Side-chain changes in a nanobody against ribosomal protein L22 like 1

The target is ribosomal protein L22 like 1: SLIARQAFKMAPKKDKKPKKSTWKFNLDLTHPVEDGIFDSGNFEQFLREKVKVNGKTGNLGNVVHIERFKNKIIVVSEKQFSKRYLKYLTKKYLKKNNLRDWLRVVASDKETYELRYFQISQDEDESESED

The starting nanobody, numbered sequentially along its chain, is: ELQLVESGGGLVQAGGSLTVSCAASGRTSSIAIMAWSRQAPGKERELVAGIVGDTKPNAADTVKGRFTISRDNAKNTLYLQMNSLKPEDTAMYYCAALFKITSGLPIQNAYWGQGTQVTVSG

Backbone model:
Amino acid sequence: SLIARQAFKMAPKKDKKPKKSTWKFNLDLTHPVEDGIFDSGNFEQFLREKVKVNGKTGNLGNVVHIERFKNKIIVVSEKQFSKRYLKYLTKKYLKKNNLRDWLRVVASDKETYELRYFQISQDEDESESED
Amino acid sequence: ELQLVESGGGLVQAGGSLTVSCAASGRTSSIAIMAWSRQAPGKERELVAGIVGDTKPNAADTVKGRFTISRDNAKNTLYLQMNSLKPEDTAMYYCAALFKITSGLPIQNAYWGQGTQVTVSG
């Protein structure tokens, strides 16, 4: 009966449950877009042009999908993609467009950054340590 | 062209109060945000208070409860009432404005004044 119990525990191999291979992050642009100082379409295009895949820009293919829904940008990657990298690109955009003095990139949850006007808290580094 | 001219700076003793003003002239109808920023010697410029449209004031934690931002649309003037002043509030205070973007316009939509000096002694 012990041998029969071992035979019943021969479950399917490891490929029954695949490894996590998808990274998804959100950018919430609601406030600055509604206030008329942020162009989410221009920012979406900037991300498409600047995100590197295999060390090259303009190389998204089917690996990184970027879409805009309402006032949010959604980034889905089939290769490892850090939340901190998304923050870096967002800060670069803010600097290029002279918005860095006005807007901060703040983690609003584990998968989401939000653009806020000069913030009460400077907790961004704590959230980024989860990359 | 938007012009921002600050005034009202000066020397004040710690614990005192001061109001600085920013007169806006020229193209004022498309301003999305007006704000006060400050820069102390050897430090980076920091926004201390801002107002979105006419109704959404906000202030940095370092000055919250002590500084009040307001705007008089009839005079196109932004004010910063500073109470309970501390020596660490000593800085050049700049008025700033951020325009609403318009499709196809150049990137430059932020304007800064020349500043007014506030010095807190004691």

All structures and outcomes here come from computational predictions assessed at the binding interface, not from measurements.

Variant 1. K56->H + A96->I + K100->L comes out far behind the starting design in the prediction. Originally, binder K56 in CDR2 forms a salt bridge with target D35, while A96 and K100 in CDR3 rest against target W102 and G36, respectively. The variant cannot be placed reliably on the target, so its contacts are unknown. A lost charge pair or crowding at W102 could be responsible, but neither is tested alone. The starting design remains the current lead.

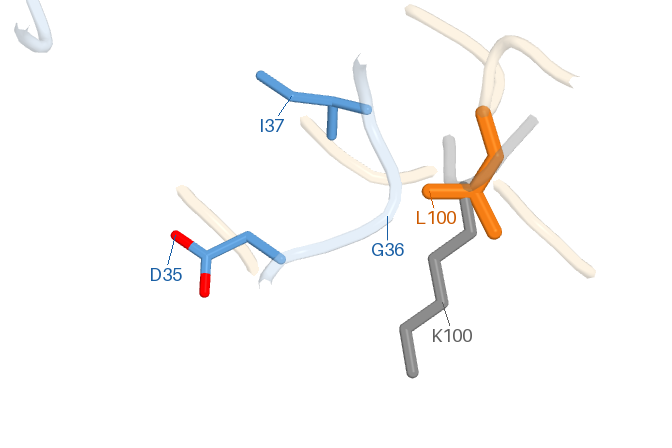
K100->L is shown with the old side chain in gray, the new one in orange, and target D35, G36 and I37 in blue. Here and below, any dashes link polar atoms that lie close in one sampled model; some don't hold up in repeat predictions, and the text doesn't count them.

Variant 2. V52->I scores about level with the current lead and is not kept. This CDR2 valine touches target D35 and Y117, whereas isoleucine touches only Y117. The extra carbon brings no evident benefit.

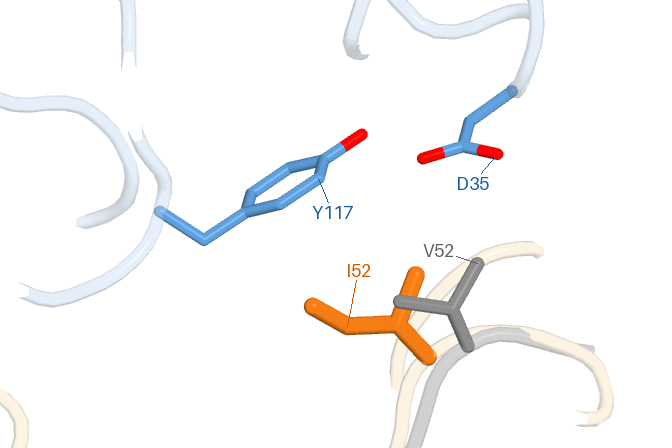
V52->I is shown beside target D35 and Y117.

Variant 3. F99->L leaves the prediction essentially unchanged, and the current lead stands. Either side chain at this CDR3 position only grazes target G36 and I37, which suggests that the aromatic ring adds little to the interface.

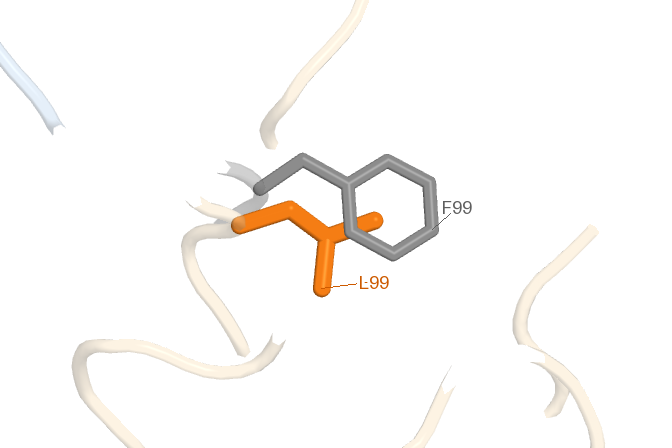
F99->L is shown with no target residue near enough to draw.

Variant 4. V52->L + K100->R + I101->L gives a predicted loss and is dropped. Binder L52 keeps target D35 but loses Y117, and R100 only brushes target D35, G36 and I37, where lysine sat against G36. In CDR3, L101 preserves the backbone hydrogen bond to target G36 and the packing against I37, F38 and D39. The contacts thus point toward the first two mutations, without separating them.

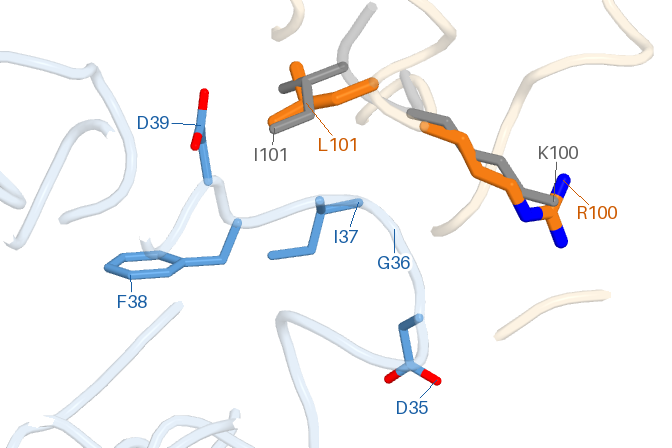
I101->L + K100->R is shown along the target loop from D35 to D39.

Variant 5. I101->N scores below the current lead, so isoleucine stays. The variant has no dependable modelled position on the target. Isoleucine lies against target I37, F38 and D39, and a polar amide is probably a poor match for this largely hydrophobic stretch.

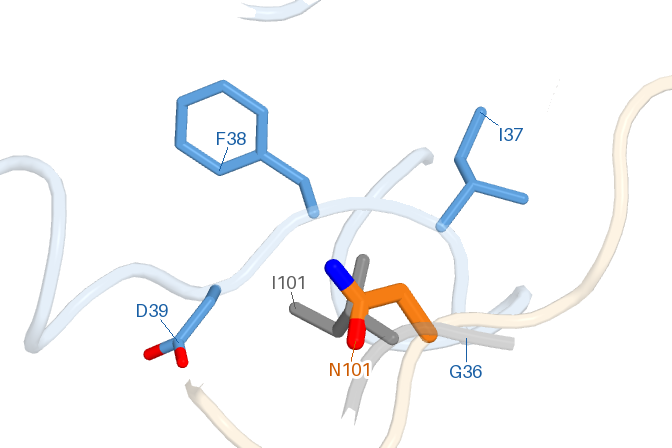
I101->N is shown with target G36, I37, F38 and D39.

Variant 6. L105->G comes out ahead in the prediction and becomes the current lead. Neither residue at this CDR3 position makes a lasting contact with the target, so the contacts do not explain the gain. Glycine may let the loop bend more favorably, but that is conjecture.

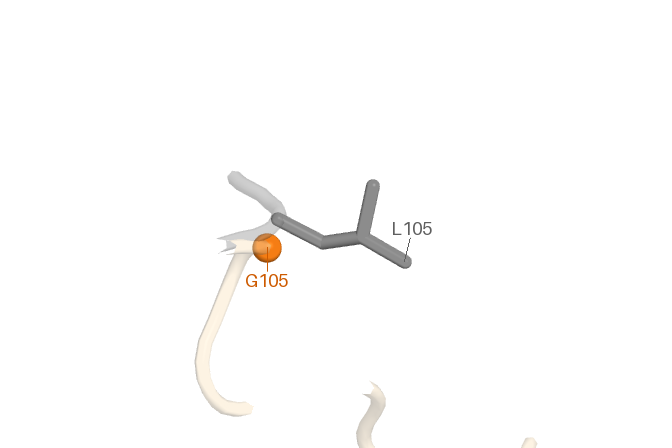
L105->G is shown without target residues, as none lies close enough.

Variant 7. I101->A brings a large predicted loss and is discarded. Alanine retains the backbone hydrogen bond to target G36 and still touches I37, F38 and D39. Elsewhere, binder I33 gains target I37 and binder K56 gains a salt bridge to D35, while binder W112 loses target D101. A methyl group buries much less surface than isoleucine, which probably explains why having the same neighbors is not enough.

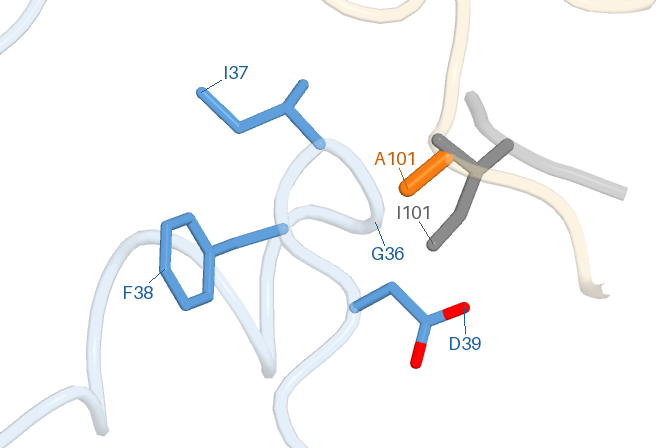
I101->A is shown against the target loop from G36 to D39.

Variant 8. A32->D + A97->L + I107->N scores far below the current lead and is not kept. Before the change, binder A32 in CDR1 skims target D35 and I37, while in CDR3, A97 skims W102 and I107 lies against N97. No reliable arrangement of the new complex emerges. Repulsion between binder D32 and target D35, crowding by leucine and lost packing at position 107 are all possible causes.

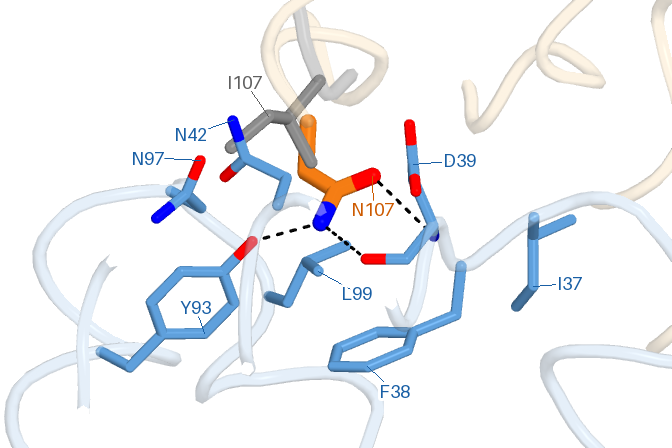
I107->N is shown among target residues including N42, Y93, N97 and L99.

Variant 9. N58->L + I101->L + I107->E yields a predicted gain, and all three mutations carry forward. In CDR2, L58 reaches target Y117 as well as F118, and a hydrophobic side chain plausibly suits these two rings better than an amide does. Binder L101 keeps the contacts of isoleucine. E107 gives up target N97 and finds no steady partner, while binder P106 picks up target N42. Position 58 offers the clearest rationale, though its contribution is not isolated.

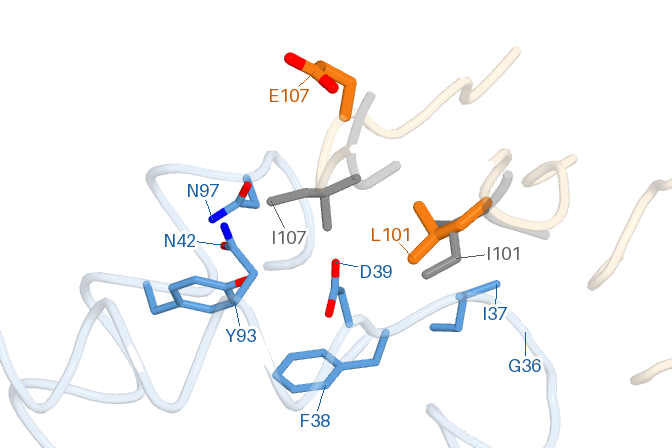
I101->L + I107->E is shown with target G36 to D39, N42, Y93 and N97.

Variant 10. A59->Y + G105->N + Q108->N roughly ties with the current lead, which stays. Binder position 59 in CDR2 still only grazes target F118, and N105 loses glycine's faint touch on target D39. In CDR3, N108 does what glutamine did, hydrogen bonding to the backbone of target I37 and resting on L99. The similar contacts fit the similar outcome.

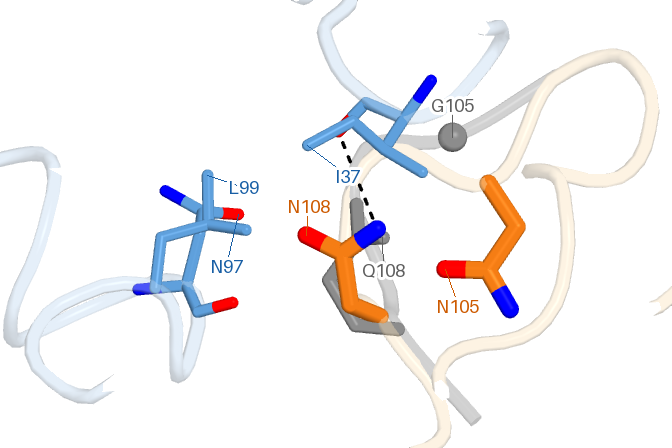
Q108->N + G105->N is shown near target I37, N97 and L99.

Variant 11. E107->I + Q108->G + N109->Q scores above the current lead and replaces it. The restored binder I107 nestles against target L99 and the helix residues N42 and N97. G108 gives up the hydrogen bond to target I37 and makes only light contact, while position 109 has no steady partner before or after. Binder L101 adds packing on target G36, and P106 loses N42. Isoleucine may fit better with a flexible glycine beside it, but the gain belongs to the three mutations together.

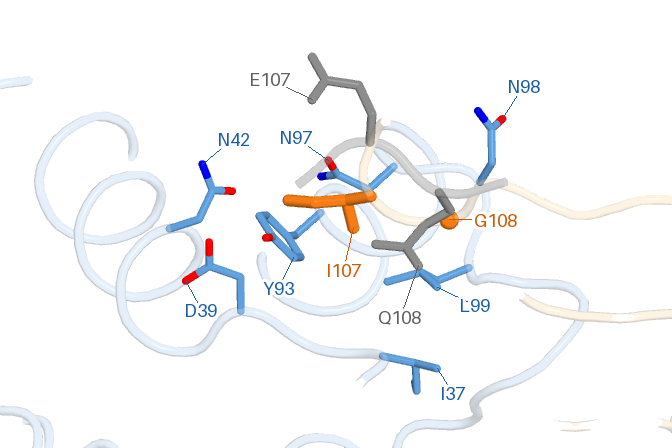
E107->I + Q108->G is shown with target residues including I37, N42, N97 and L99.

Variant 12. I33->L + F99->L + I107->V falls behind in the prediction and is set aside. In CDR1, L33 holds target W102 but loses Y117. The shorter V107 touches target D39 and N42, leaving N97 and L99. Binder G108 gains a backbone hydrogen bond to target N98, but binder L101 and A110 lose packing on G36 and W102, respectively. Since F99->L was neutral alone in an earlier lead, the other two mutations are likelier causes.

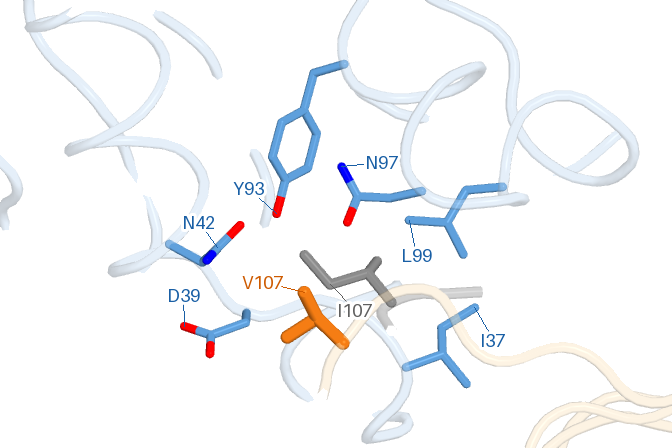
I107->V is shown near target residues including D39, N42, N97 and L99.

Variant 13. A59->Y + G108->N + A110->Q produces no clear predicted change and is not adopted. Binder Y59 again hardly reaches target F118. N108 makes hydrogen bonds involving backbone atoms with target I37, N97 and N98, and lies against L99. In CDR3, Q110 swaps packing on target W102 for a hydrogen bond. Binder P106 gains target N42, but I107 loses N42 and N97, and L101 loses packing on G36. Lost packing and the cost of stripping water from polar groups may offset the new bonds.

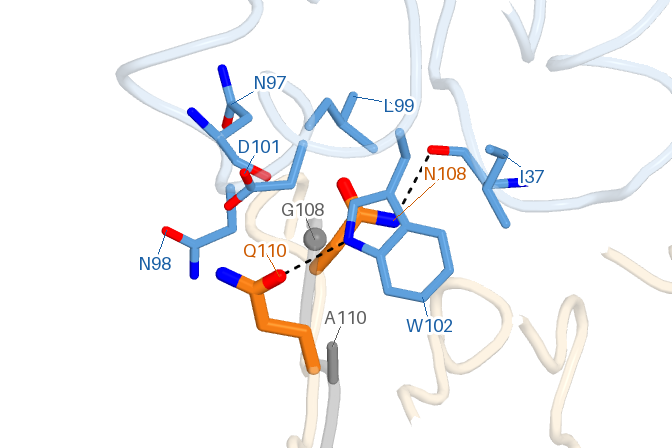
G108->N + A110->Q is shown with target I37, N97, N98, L99, D101 and W102.

Variant 14. V52->N + I107->L + A110->W comes out far behind in the prediction, leaving the current lead in place. Binder N52 trades packing on target D35 for hydrogen bonds to D35 and Y117, and L107 retains only N97. W110 lies on target W102 and hydrogen bonds to the backbone of N98. The nanobody also shifts, bringing its I33 onto target I37 and its A35 and L58 onto W102. Its I33 leaves target Y117, framework L47 leaves F118, and framework R45 loses its salt bridge to D101. The bulky tryptophan may force this movement, though it is not tested alone.

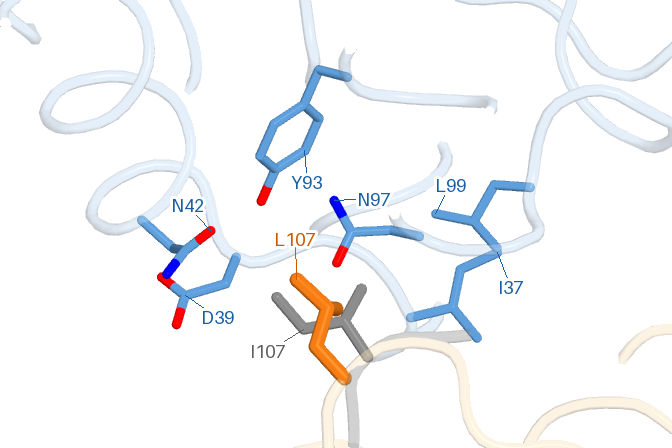
I107->L is shown beside target residues including N42, Y93, N97 and L99.

Variant 15. L101->G causes a large predicted loss and is not kept. Glycine loses the backbone hydrogen bond to target G36 and the packing along G36 to D39, leaving only a faint touch on G36. Binder R45, I107 and A110 also lose target D101, N42 and W102, respectively, although binder A35 gains W102. The leucine side chain appears to anchor CDR3 and support contacts beyond its own.

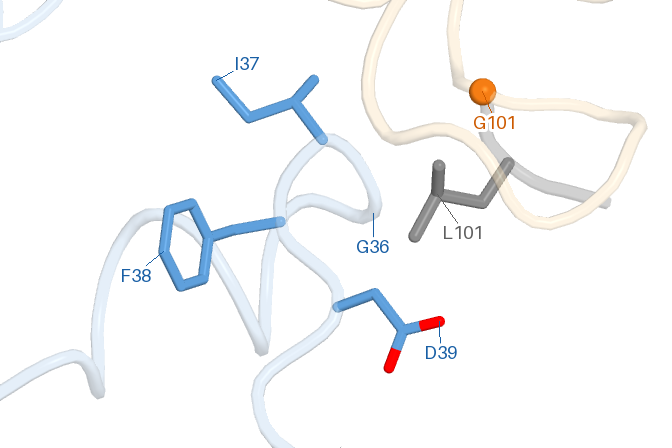
L101->G is shown next to target G36, I37, F38 and D39.

The best design overall is variant 11, which scores far above the start and has a confidently predicted interface. It carries N58->L + I101->L + L105->G + Q108->G + N109->Q, with position 107 back at isoleucine.

Its sequence is: ELQLVESGGGLVQAGGSLTVSCAASGRTSSIAIMAWSRQAPGKERELVAGIVGDTKPLAADTVKGRFTISRDNAKNTLYLQMNSLKPEDTAMYYCAALFKLTSGGPIGQAYWGQGTQVTVSG

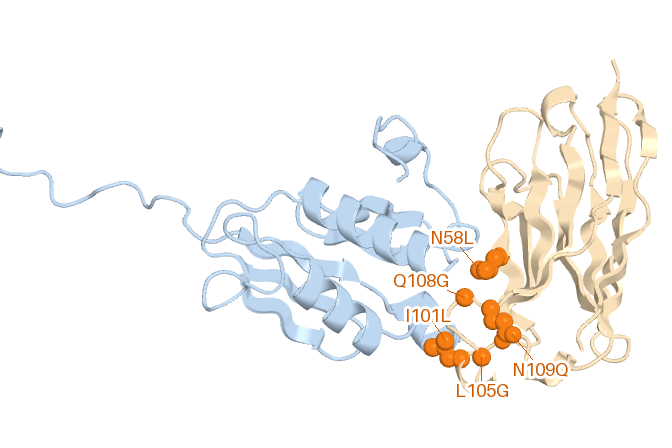
The final complex shows the target in pale blue and the binder in pale orange, with side chains that differ from the start as orange spheres.

Against this target, the predictions most clearly favor a large aliphatic residue, isoleucine or leucine, at binder position 101, covering target I37 to D39 while its backbone bonds to G36. They also favor hydrophobic cover for target W102, Y117 and F118, supplied by binder I33, L47, L58, L98 and W112, with small alanines at 60, 96 and 110. Binder V52 sits against target D35, and the positive K56 and R45 pair with target D35 and D101. Isoleucine at binder 107 packs against target N42, N97 and L99, although one improved variant carries glutamate there. Glycine is favored over leucine at binder 105 and is accommodated at 108.

The predictions disfavor small or polar residues at binder 101. With less certainty, because those mutations came in groups, they also disfavor bulky hydrophobic residues at 96, 97 and 110, and they show no benefit from hydrogen bonds gained at the expense of existing packing.